# A nanobody against a helical face of a WXG100 protein

The target was a WXG100 family protein from Lachnospiraceae, one of a group of small helical proteins associated with type VII secretion. Its site lay along two helical stretches, where a hydrophobic patch was bordered by polar and charged side chains.

Target sequence: MSSQTIELHFKEIMSLASRIKELKRKLSSLAGEEMMQIINSIQAGWNSECADILTGKEVKIVSMMLEEAEHLNSLAEEMEDQAKKMYQREIFNARLAFTRNY

Starting nanobody: EVQLQASGGGLVQPGGSLRLSCAASGITVSDYVMSWYRQAPGKQREVVATIFPDGNTYYQDSVEGRFTISRDMAKNTVYLQMNSLKPEDTAVYFCNALRPGSGPQQYWGQGTQVTVSS

This is the structural model for those sequences.
């Protein structure tokens, strides 16, 4: 019975999900903090129709980036959920195969 | 005239909760990018949470999972629910409204003091 191999694969999948959550955090910070900071600065200091059109488009892009960041988070959570289910199933199957020797 | 009235601050123990309110007049909150900012003494003002017209949200890393931004359209009010408060959250909190694509229409509320101390 190779429960160590099953556990290693589970830990690898959980680690990949954690890396995707880190990507989500970086994307969220870029959009919601850094880009919005620039947008606010332009709005405060630049009064023209070109600036209005540009900042309007930039806000839409920021919102889309935040939506994609939430998609990444949902993907990572689904990966974790599926990995937990698969781990439980593999451990159960390994135990079942072992017990038939009794 | 556009006004943003921030309220709900106070003194609270670590681990406690507060709910900040930003009551808006002269604008419709769902048309605006609504944000909460905070400024601690000697520090620069920083964004804490934002809610966009389409309902998407942003949270600063240090508050994600503890703070929740929301809107009540009937009351034209934006909220910041602050749970599991830490001394590091001590600051003056400001409400901000920014209208995308409609000229330099950015509005600030007066601050409300939040103090987290034993």
């Amino acid at each position: 019975m190779s429960s160590q191999t099953i556990e290693l694969h589970f830990k690898e999948i959980m680690s990949l999900a954690s890396r995707i959550k880190e990507l989500k955090r970086k994307l969220s910070s870029l959009a919601g903090e850094e880009m919005m900071q620039i947008i606010n600065s332009i709005q405060a200091g630049w009064n023209s129709e070109c600036a209005d059109i540009l900042t309007g488009k930039e806000v839409k892009i920021v919102s889309m980036m935040l939506e994609e960041a939430e998609h990444l988070n949902s993907l990572a959570e689904e990966m974790e959920d599926q990995a937990k289910k698969m781990y439980q199933r593999e451990i159960f199957n390994a135990r079942l195969a072992f017990t038939r020797n009794y | 005239e556009v006004q943003l009235q921030a309220s709900g601050g106070g003194l609270v123990q670590p681990g406690g909760s507060l709910r900040l309110s930003c009551a808006a007049s002269g604008i419709t909150v769902s048309d605006y990018v609504m944000s909460w900012y905070r400024q601690a003494p000697g520090k620069q003002r920083e964004v804490v949470a934002t809610i966009f017209p389409d309902g998407n949200t942003y949270y600063q890393d240090s508050v994600e999972g503890r703070f929740t931004i929301s809107r009540d359209m009937a009351k034209n009010t934006v909220y910041l629910q602050m749970n599991s408060l830490k001394p590091e959250d001590t600051a003056v909190y400001f409400c901000n409204a920014l209208r995308p694509g409609s000229g330099p229409q950015q509005y600030w509320g007066q601050g409300t003091q939040v103090t987290v101390s034993s």

Residues are numbered sequentially along each chain, not by an antibody scheme. Target Met36, Val59, Val62 and Leu66 formed the patch, with Asn40 and Gln43 toward one end and Lys24, Arg25 and Glu70 toward the other. The nanobody approached mainly through its CDR2 and CDR3 loops, with some framework contacts. Every structure described here, and every gain, loss or lack of effect, was estimated by computation rather than measured.

## The base of CDR3

The first variant, L98F, replaced a binder leucine that rested against target Asn40 and Gln43. It was more likely to bind, by the model, and became the running best. Phe98 kept Gln43 and reached Met36 and Ile39, although binder Tyr37 lost its hydrogen bond to Asn40. The larger ring probably gained by covering hydrophobic surface beyond the leucine's reach.

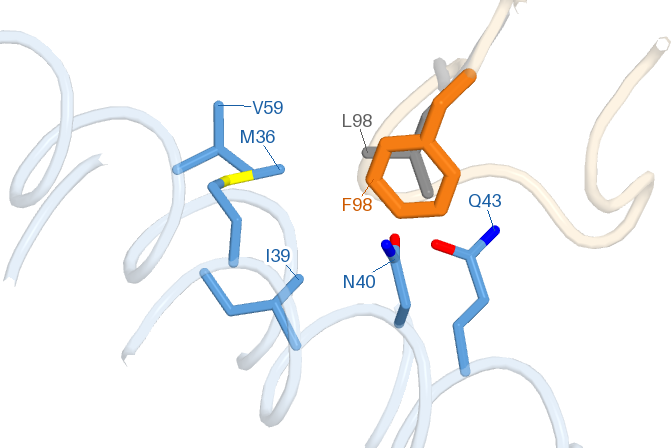
L98F beside target Met36, Ile39, Asn40 and Gln43, with the old side chain in gray, the new one in orange and target residues in blue. Only one of the repeated predictions is pictured each time, with dashes for its possible hydrogen bonds; the discussion ignores those that don't recur across predictions.

F98K then exchanged that ring, which lay on target Met36, Ile39 and Gln43, for lysine. The change was predicted to diminish binding greatly, and Phe98 stayed. Lys98 touched only Asn40, suggesting that a flexible, charged chain was a poor cover for the methionine and isoleucine.

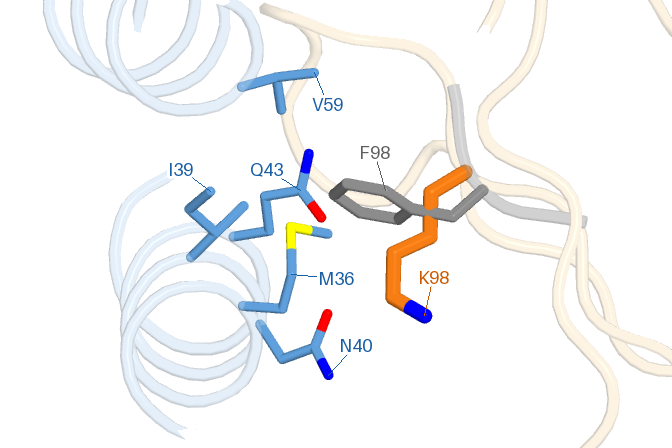
F98K with target Met36, Ile39, Asn40, Gln43 and Val59.

## The borders of the hydrophobic patch

In CDR2, N56L replaced an asparagine that hydrogen-bonded to both the backbone and the side chain of target Ser63 and leaned on Glu67. By the model, this variant was far less likely to bind, and it was set aside. Leu56 lay against Ser63, Leu66 and Glu67, but its side chain could form no hydrogen bonds. Binder Asp54 also lost its bond to Ser63, and binder Phe52 left Met36 and Val59, while the bond from Tyr37 to target Asn40 returned. The asparagine seemed to help position the whole loop.

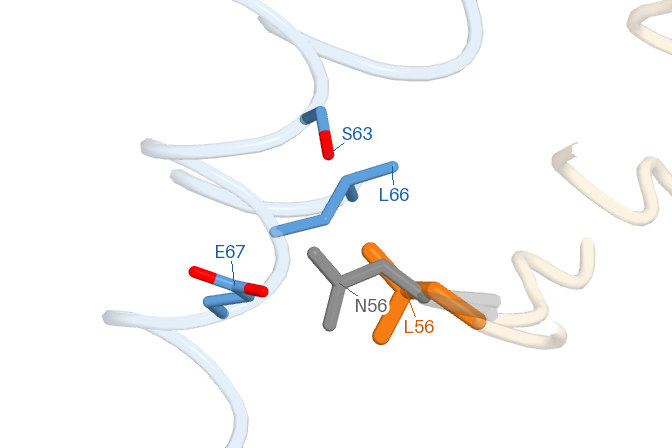
N56L next to target Ser63, Leu66 and Glu67.

V33T put a hydroxyl in place of a methyl on a CDR1 valine that only grazed target Met36 and Val59. Predicted binding diminished sharply, so valine was retained. The variant could not be placed on the target with confidence. A polar group may have been unwelcome beside the patch, but such faint contacts did not explain so large a loss.

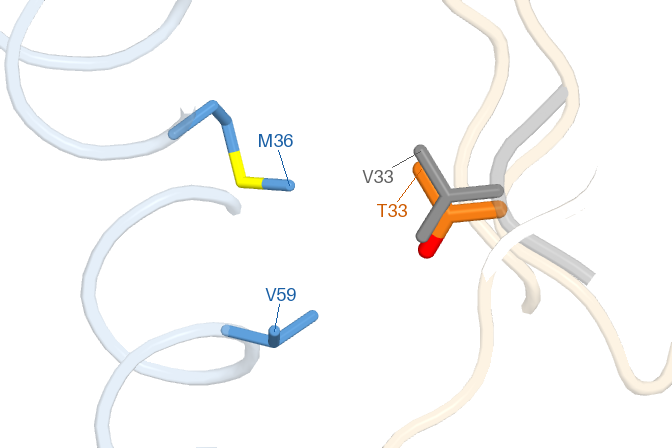
V33T near target Met36 and Val59.

## The glycines of CDR3

G101Q added a side chain where the binder's glycine brushed target Gln43, Asp52, Thr55 and Gly56. The model made this variant less likely to bind than the running best, and it was dropped. Gln101 had only marginal contact with Asp52 and Gly56. It may have restricted the turn of the loop while offering little in exchange.

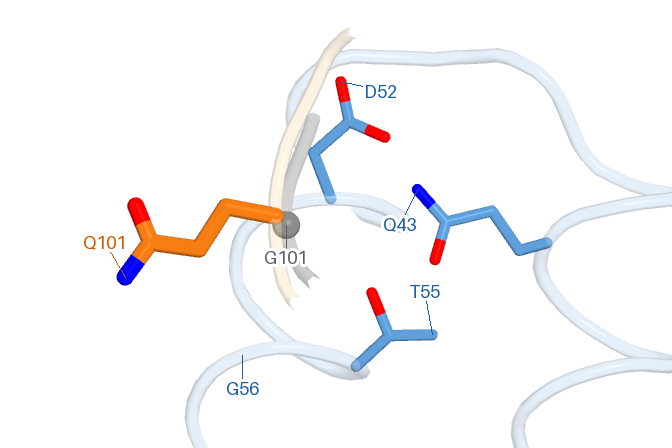
G101Q with target Gln43, Asp52, Thr55 and Gly56.

Two residues along, G103V altered a glycine that, in the running best, lightly touched target Gln43 and Asp52. Predicted binding was about the same, and the change was not kept. Val103 found no lasting partner, although binder Pro100 gained contact with target Thr55 and Gly56, and the backbone of Gly101 bonded to target Gln43. The loop apparently adjusted without net benefit.

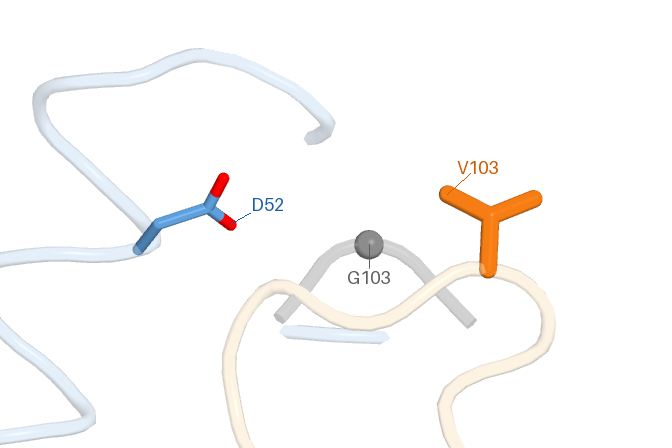
G103V and target Asp52.

## The flanks of the site

T57F enlarged a CDR2 threonine that scarcely reached target Leu66. This change was predicted to boost binding, and it joined L98F in the running best. Phe57 lay against target Glu70. A glutamate has nonpolar methylene groups beneath its charged tip, and the ring may have extended the interface by covering them.

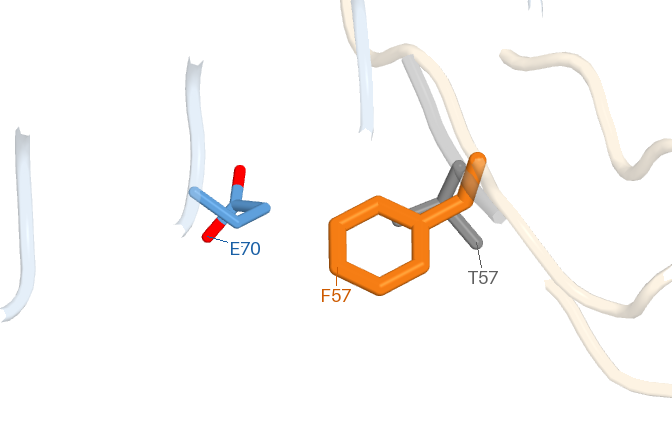
T57F beside target Glu70.

On the CDR3 flank, N96Q lengthened an asparagine with no steady hold on the target. The variant was about as likely to bind, by the model, and Asn96 remained. Gln96 just reached target Asn40. Elsewhere, binder Tyr37 bonded to Asn40, Phe98 met target Val59, and the backbone of Gln105 bonded to target Gln43, yet these added contacts brought no evident advantage.

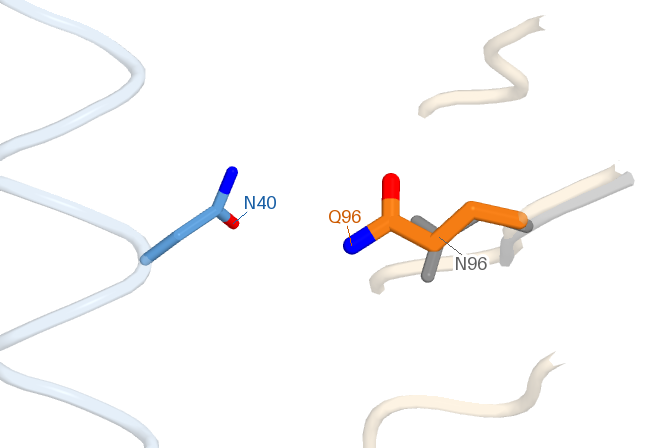
N96Q near target Asn40.

## The central patch and the loops around it

F52Y+Y58N altered two CDR2 rings together. Phe52 had covered target Met36, Val59, Val62, Ser63 and Leu66, while Tyr58 had lain over Ser28, Gly32, Glu33 and Leu66. The pair was predicted to diminish binding severely and was discarded. The nanobody adopted a different pose, with Tyr52 hydrogen-bonded to the Ser28 backbone and both new residues bonded to Glu33. Polar bonds probably failed to repay the lost hydrophobic cover, though neither change could be blamed alone.

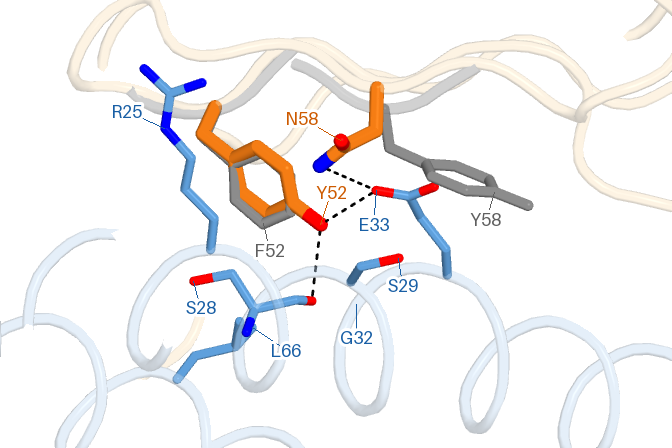
F52Y+Y58N with target Arg25, Ser28, Gly32, Glu33 and Leu66, the old binder laid onto the new pose.

P100T replaced the CDR3 proline that sat on target Val59. It left predicted binding essentially unchanged, and proline was kept. Thr100 lay on Thr55 and Gly56 instead, and binder Gln105 gained a hydrogen bond to target Gln43. In this setting, the new contacts seemed to balance the old.

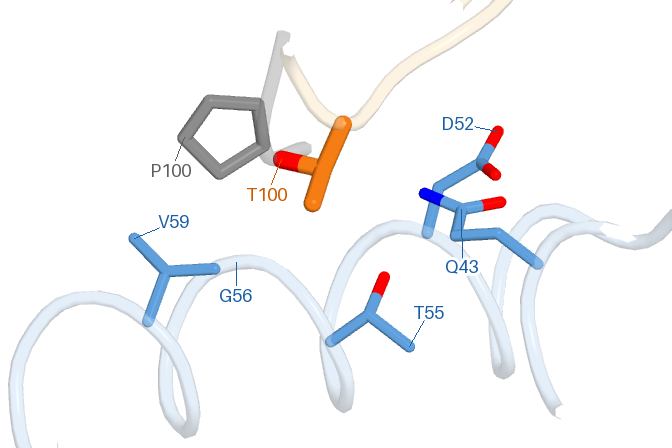
P100T among target Gln43, Thr55, Gly56 and Val59.

Y58F removed the hydroxyl from the binder tyrosine lying over target Ser28, Gly32, Glu33 and Leu66. By the model, binding was about as likely as before, so the running best stood. Phe58 touched the same residues. This suggested that the ring did the work, fitting the space that Gly32 left open on the helix.

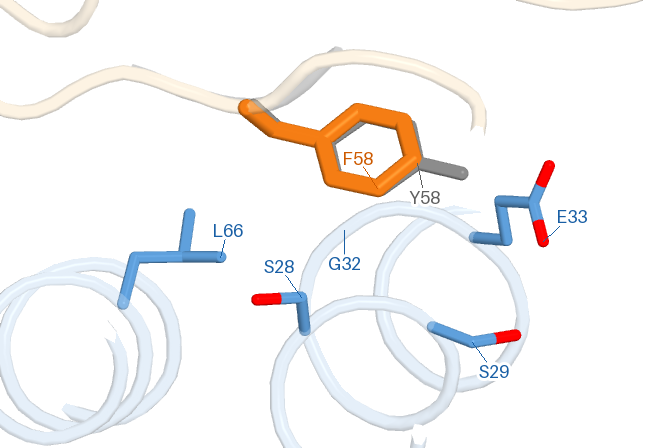
Y58F over target Ser28, Gly32, Glu33 and Leu66.

With F52I, a branched aliphatic chain replaced the ring spanning target Met36, Val59, Val62, Ser63 and Leu66. The variant was less likely to bind, by the model, and went no further. Ile52 retained only Ser63, apparently too short to bridge the helices. New contact between binder Phe98 and target Asn40, and a backbone bond from binder Arg99 to Gln43, did not compensate.

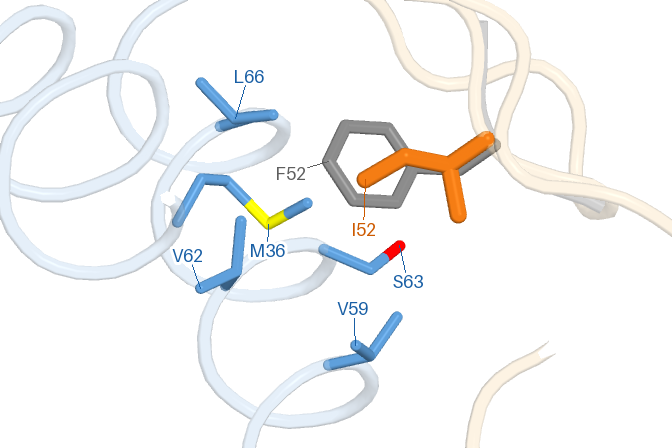
F52I facing target Met36, Val59, Val62, Ser63 and Leu66.

Y58F+Q105G again removed the hydroxyl from the ring over target Gly32, and also stripped the side chain from a CDR3 glutamine that skimmed target Gln43. Together the changes were predicted to boost binding, and both entered the running best. Phe58 kept its partners and Gly105 had no stable one, but binder Phe98 gained target Asn40 and Pro100 gained target Thr55. Since Y58F alone had been neutral, the glycine probably made the difference, perhaps by letting CDR3 settle closer. It was never tested without Phe58.

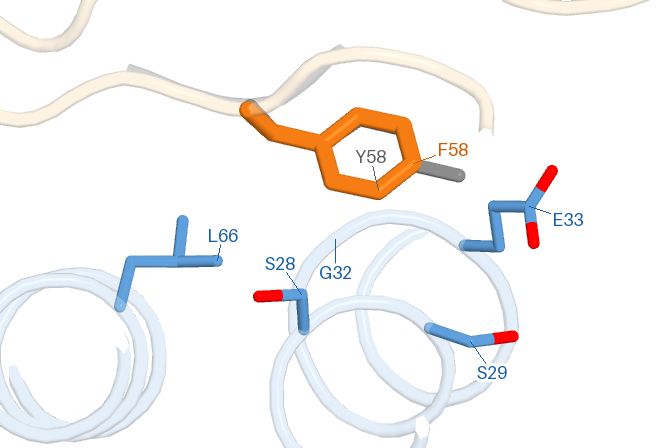
Y58F, from Y58F+Q105G, with target Ser28, Gly32, Glu33 and Leu66.

F52M put a flexible hydrophobic chain in place of the ring on target Met36, Val59, Val62, Ser63 and Leu66. Binding diminished in the prediction, and Phe52 stayed. Met52 reached only Val62 and Leu66, while binder Asn56 lost a bond to Ser63 and Phe98 lost target Asn40. Hydrophobicity alone seemed insufficient without the breadth of a ring.

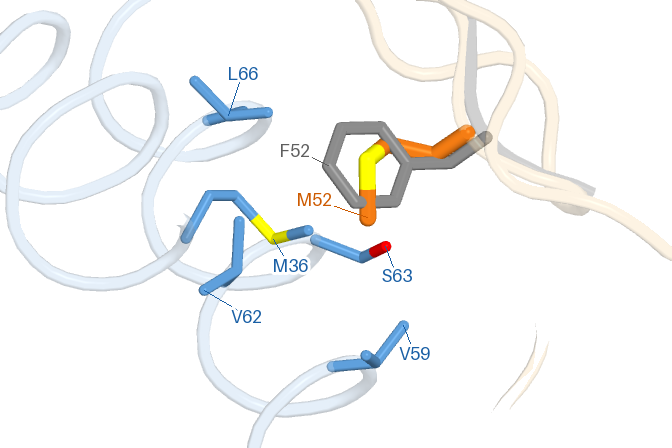
F52M with target Met36, Val59, Val62, Ser63 and Leu66.

P100T was tried again on the new running best, where the proline touched target Thr55, Gly56 and Val59. This time the model rated the variant less likely to bind, and it was not adopted. Thr100 held only Gly56 and Val59, and binder Phe98 slipped off target Met36, although Tyr37 regained its bond to target Asn40. Proline's rigidity may have mattered more once the loop also carried Gly105.

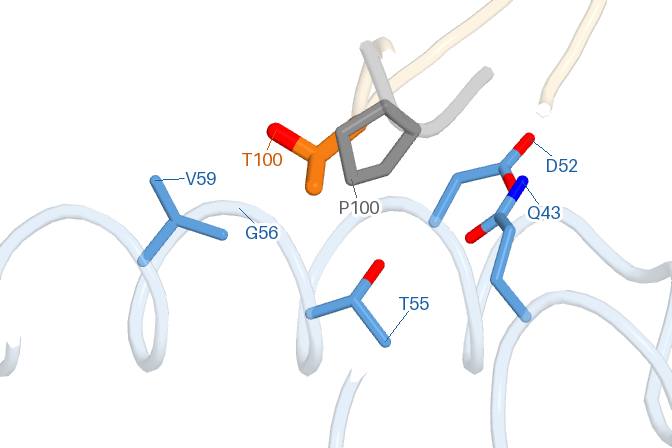
P100T beside target Gln43, Asp52, Thr55, Gly56 and Val59.

Q106L changed a CDR3 glutamine that by now made only glancing contact with target Asn40. It was predicted to diminish binding, so glutamine remained. Leu106 had no consistent partner. The backbone of binder Gly103 bonded to target Gln43 and Asp52, but Phe98 lost target Asn40 and Pro100 lost target Thr55 and Gly56. The cost probably arose indirectly, through a shift of the loop.

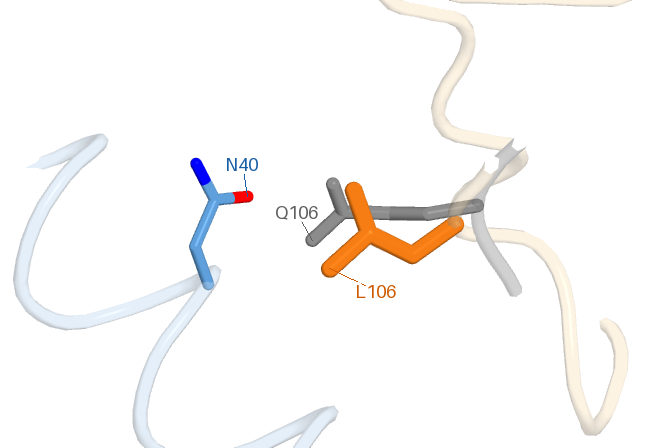
Q106L near target Asn40.

F52I was also repeated on this running best, again removing the ring from target Met36, Val59, Val62, Ser63 and Leu66. By the model, the variant was far less likely to bind, and it was rejected. No reliable placement emerged, so its contacts could not be read. The result agreed with the earlier signs that the patch favored a broad ring.

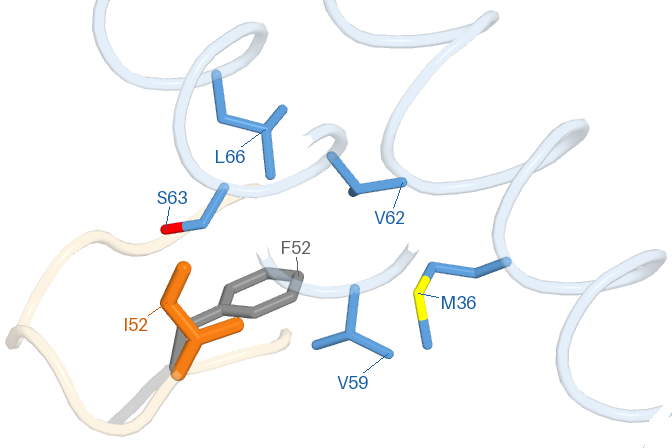
F52I with target Met36, Val59, Val62, Ser63 and Leu66, the variant laid onto the earlier design's pose.

F98L+Q106L restored leucine where Phe98 touched target Met36, Ile39, Asn40 and Gln43, and replaced the glutamine that grazed Asn40. The combination diminished predicted binding and was not carried forward. Leu98 held only Gln43, and Leu106 brushed Asn40 and Ala44. Binder Tyr37 bonded to Asn40, while Pro100 lost target Thr55. Both leucines had been disfavored separately, so each may have contributed.

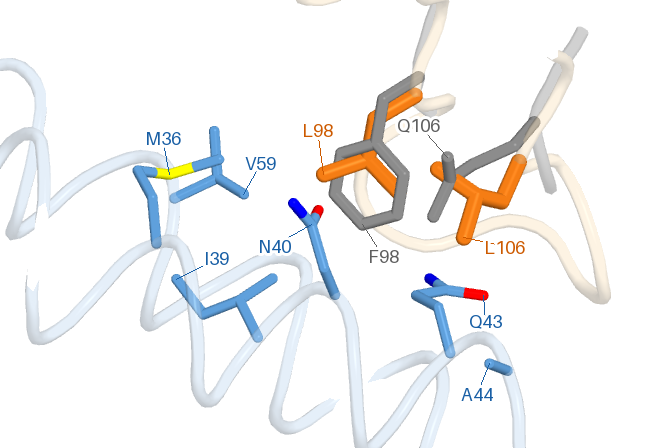
F98L+Q106L among target Met36, Ile39, Asn40, Gln43 and Ala44.

F58E+P100N replaced the ring on target Ser28, Gly32, Glu33 and Leu66 together with the proline on Thr55, Gly56 and Val59. The model found this variant much less likely to bind, leaving the running best in place. Its position on the target was uncertain. A carboxylate near Glu33 could have been repelled, and CDR3 could have loosened without proline, but the two effects could not be separated.

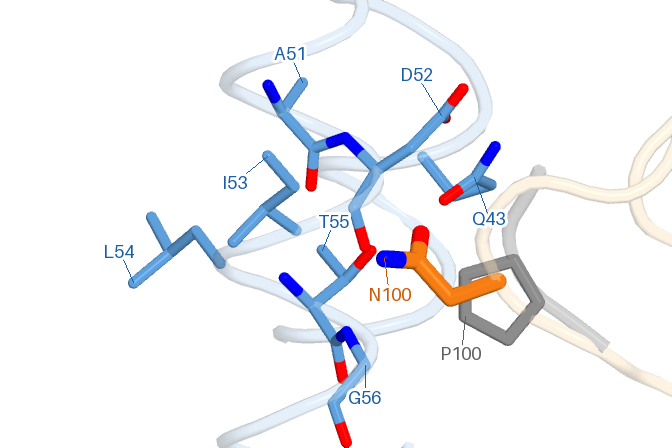
P100N, from F58E+P100N, near target Gln43, Asp52, Thr55 and Gly56, the variant laid onto the earlier design's pose.

## The whole interface

The best design overall carried T57F+Y58F+L98F+Q105G. By the model, it was far more likely to bind than the starting nanobody, and its interface was predicted with confidence.

Final sequence: EVQLQASGGGLVQPGGSLRLSCAASGITVSDYVMSWYRQAPGKQREVVATIFPDGNFFYQDSVEGRFTISRDMAKNTVYLQMNSLKPEDTAVYFCNAFRPGSGPGQYWGQGTQVTVSS

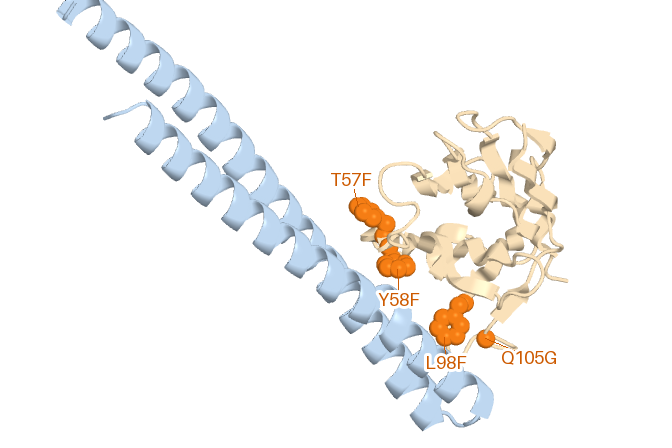
The final complex, with the target in pale blue, the binder in pale orange and the side chains that differ from the start as orange spheres.

The predictions favored broad, nonpolar rings across this helical face: binder Phe52 on the central patch, Phe98 on target Met36 and Ile39, Phe57 against target Glu70, and phenylalanine or tyrosine at position 58 over target Gly32. Polar contacts accompanied them. Binder Asp54 and Asn56 hydrogen-bonded to target Ser63, while framework Asp61 and Glu64, which were never varied, formed salt bridges with target Arg25 and Lys24. In CDR3, the preferred combination kept Pro100, Gly101 and Gln106 alongside Gly105, probably for the shape they gave the loop.

The predictions argued against aliphatic replacements for the rings at binder positions 52 and 98, lysine at 98, leucine at 56 and threonine at 33. They also disfavored the paired changes that put a polar or acidic side chain in place of the ring at 58. Extra hydrogen bonds elsewhere did not make up for uncovering the hydrophobic patch.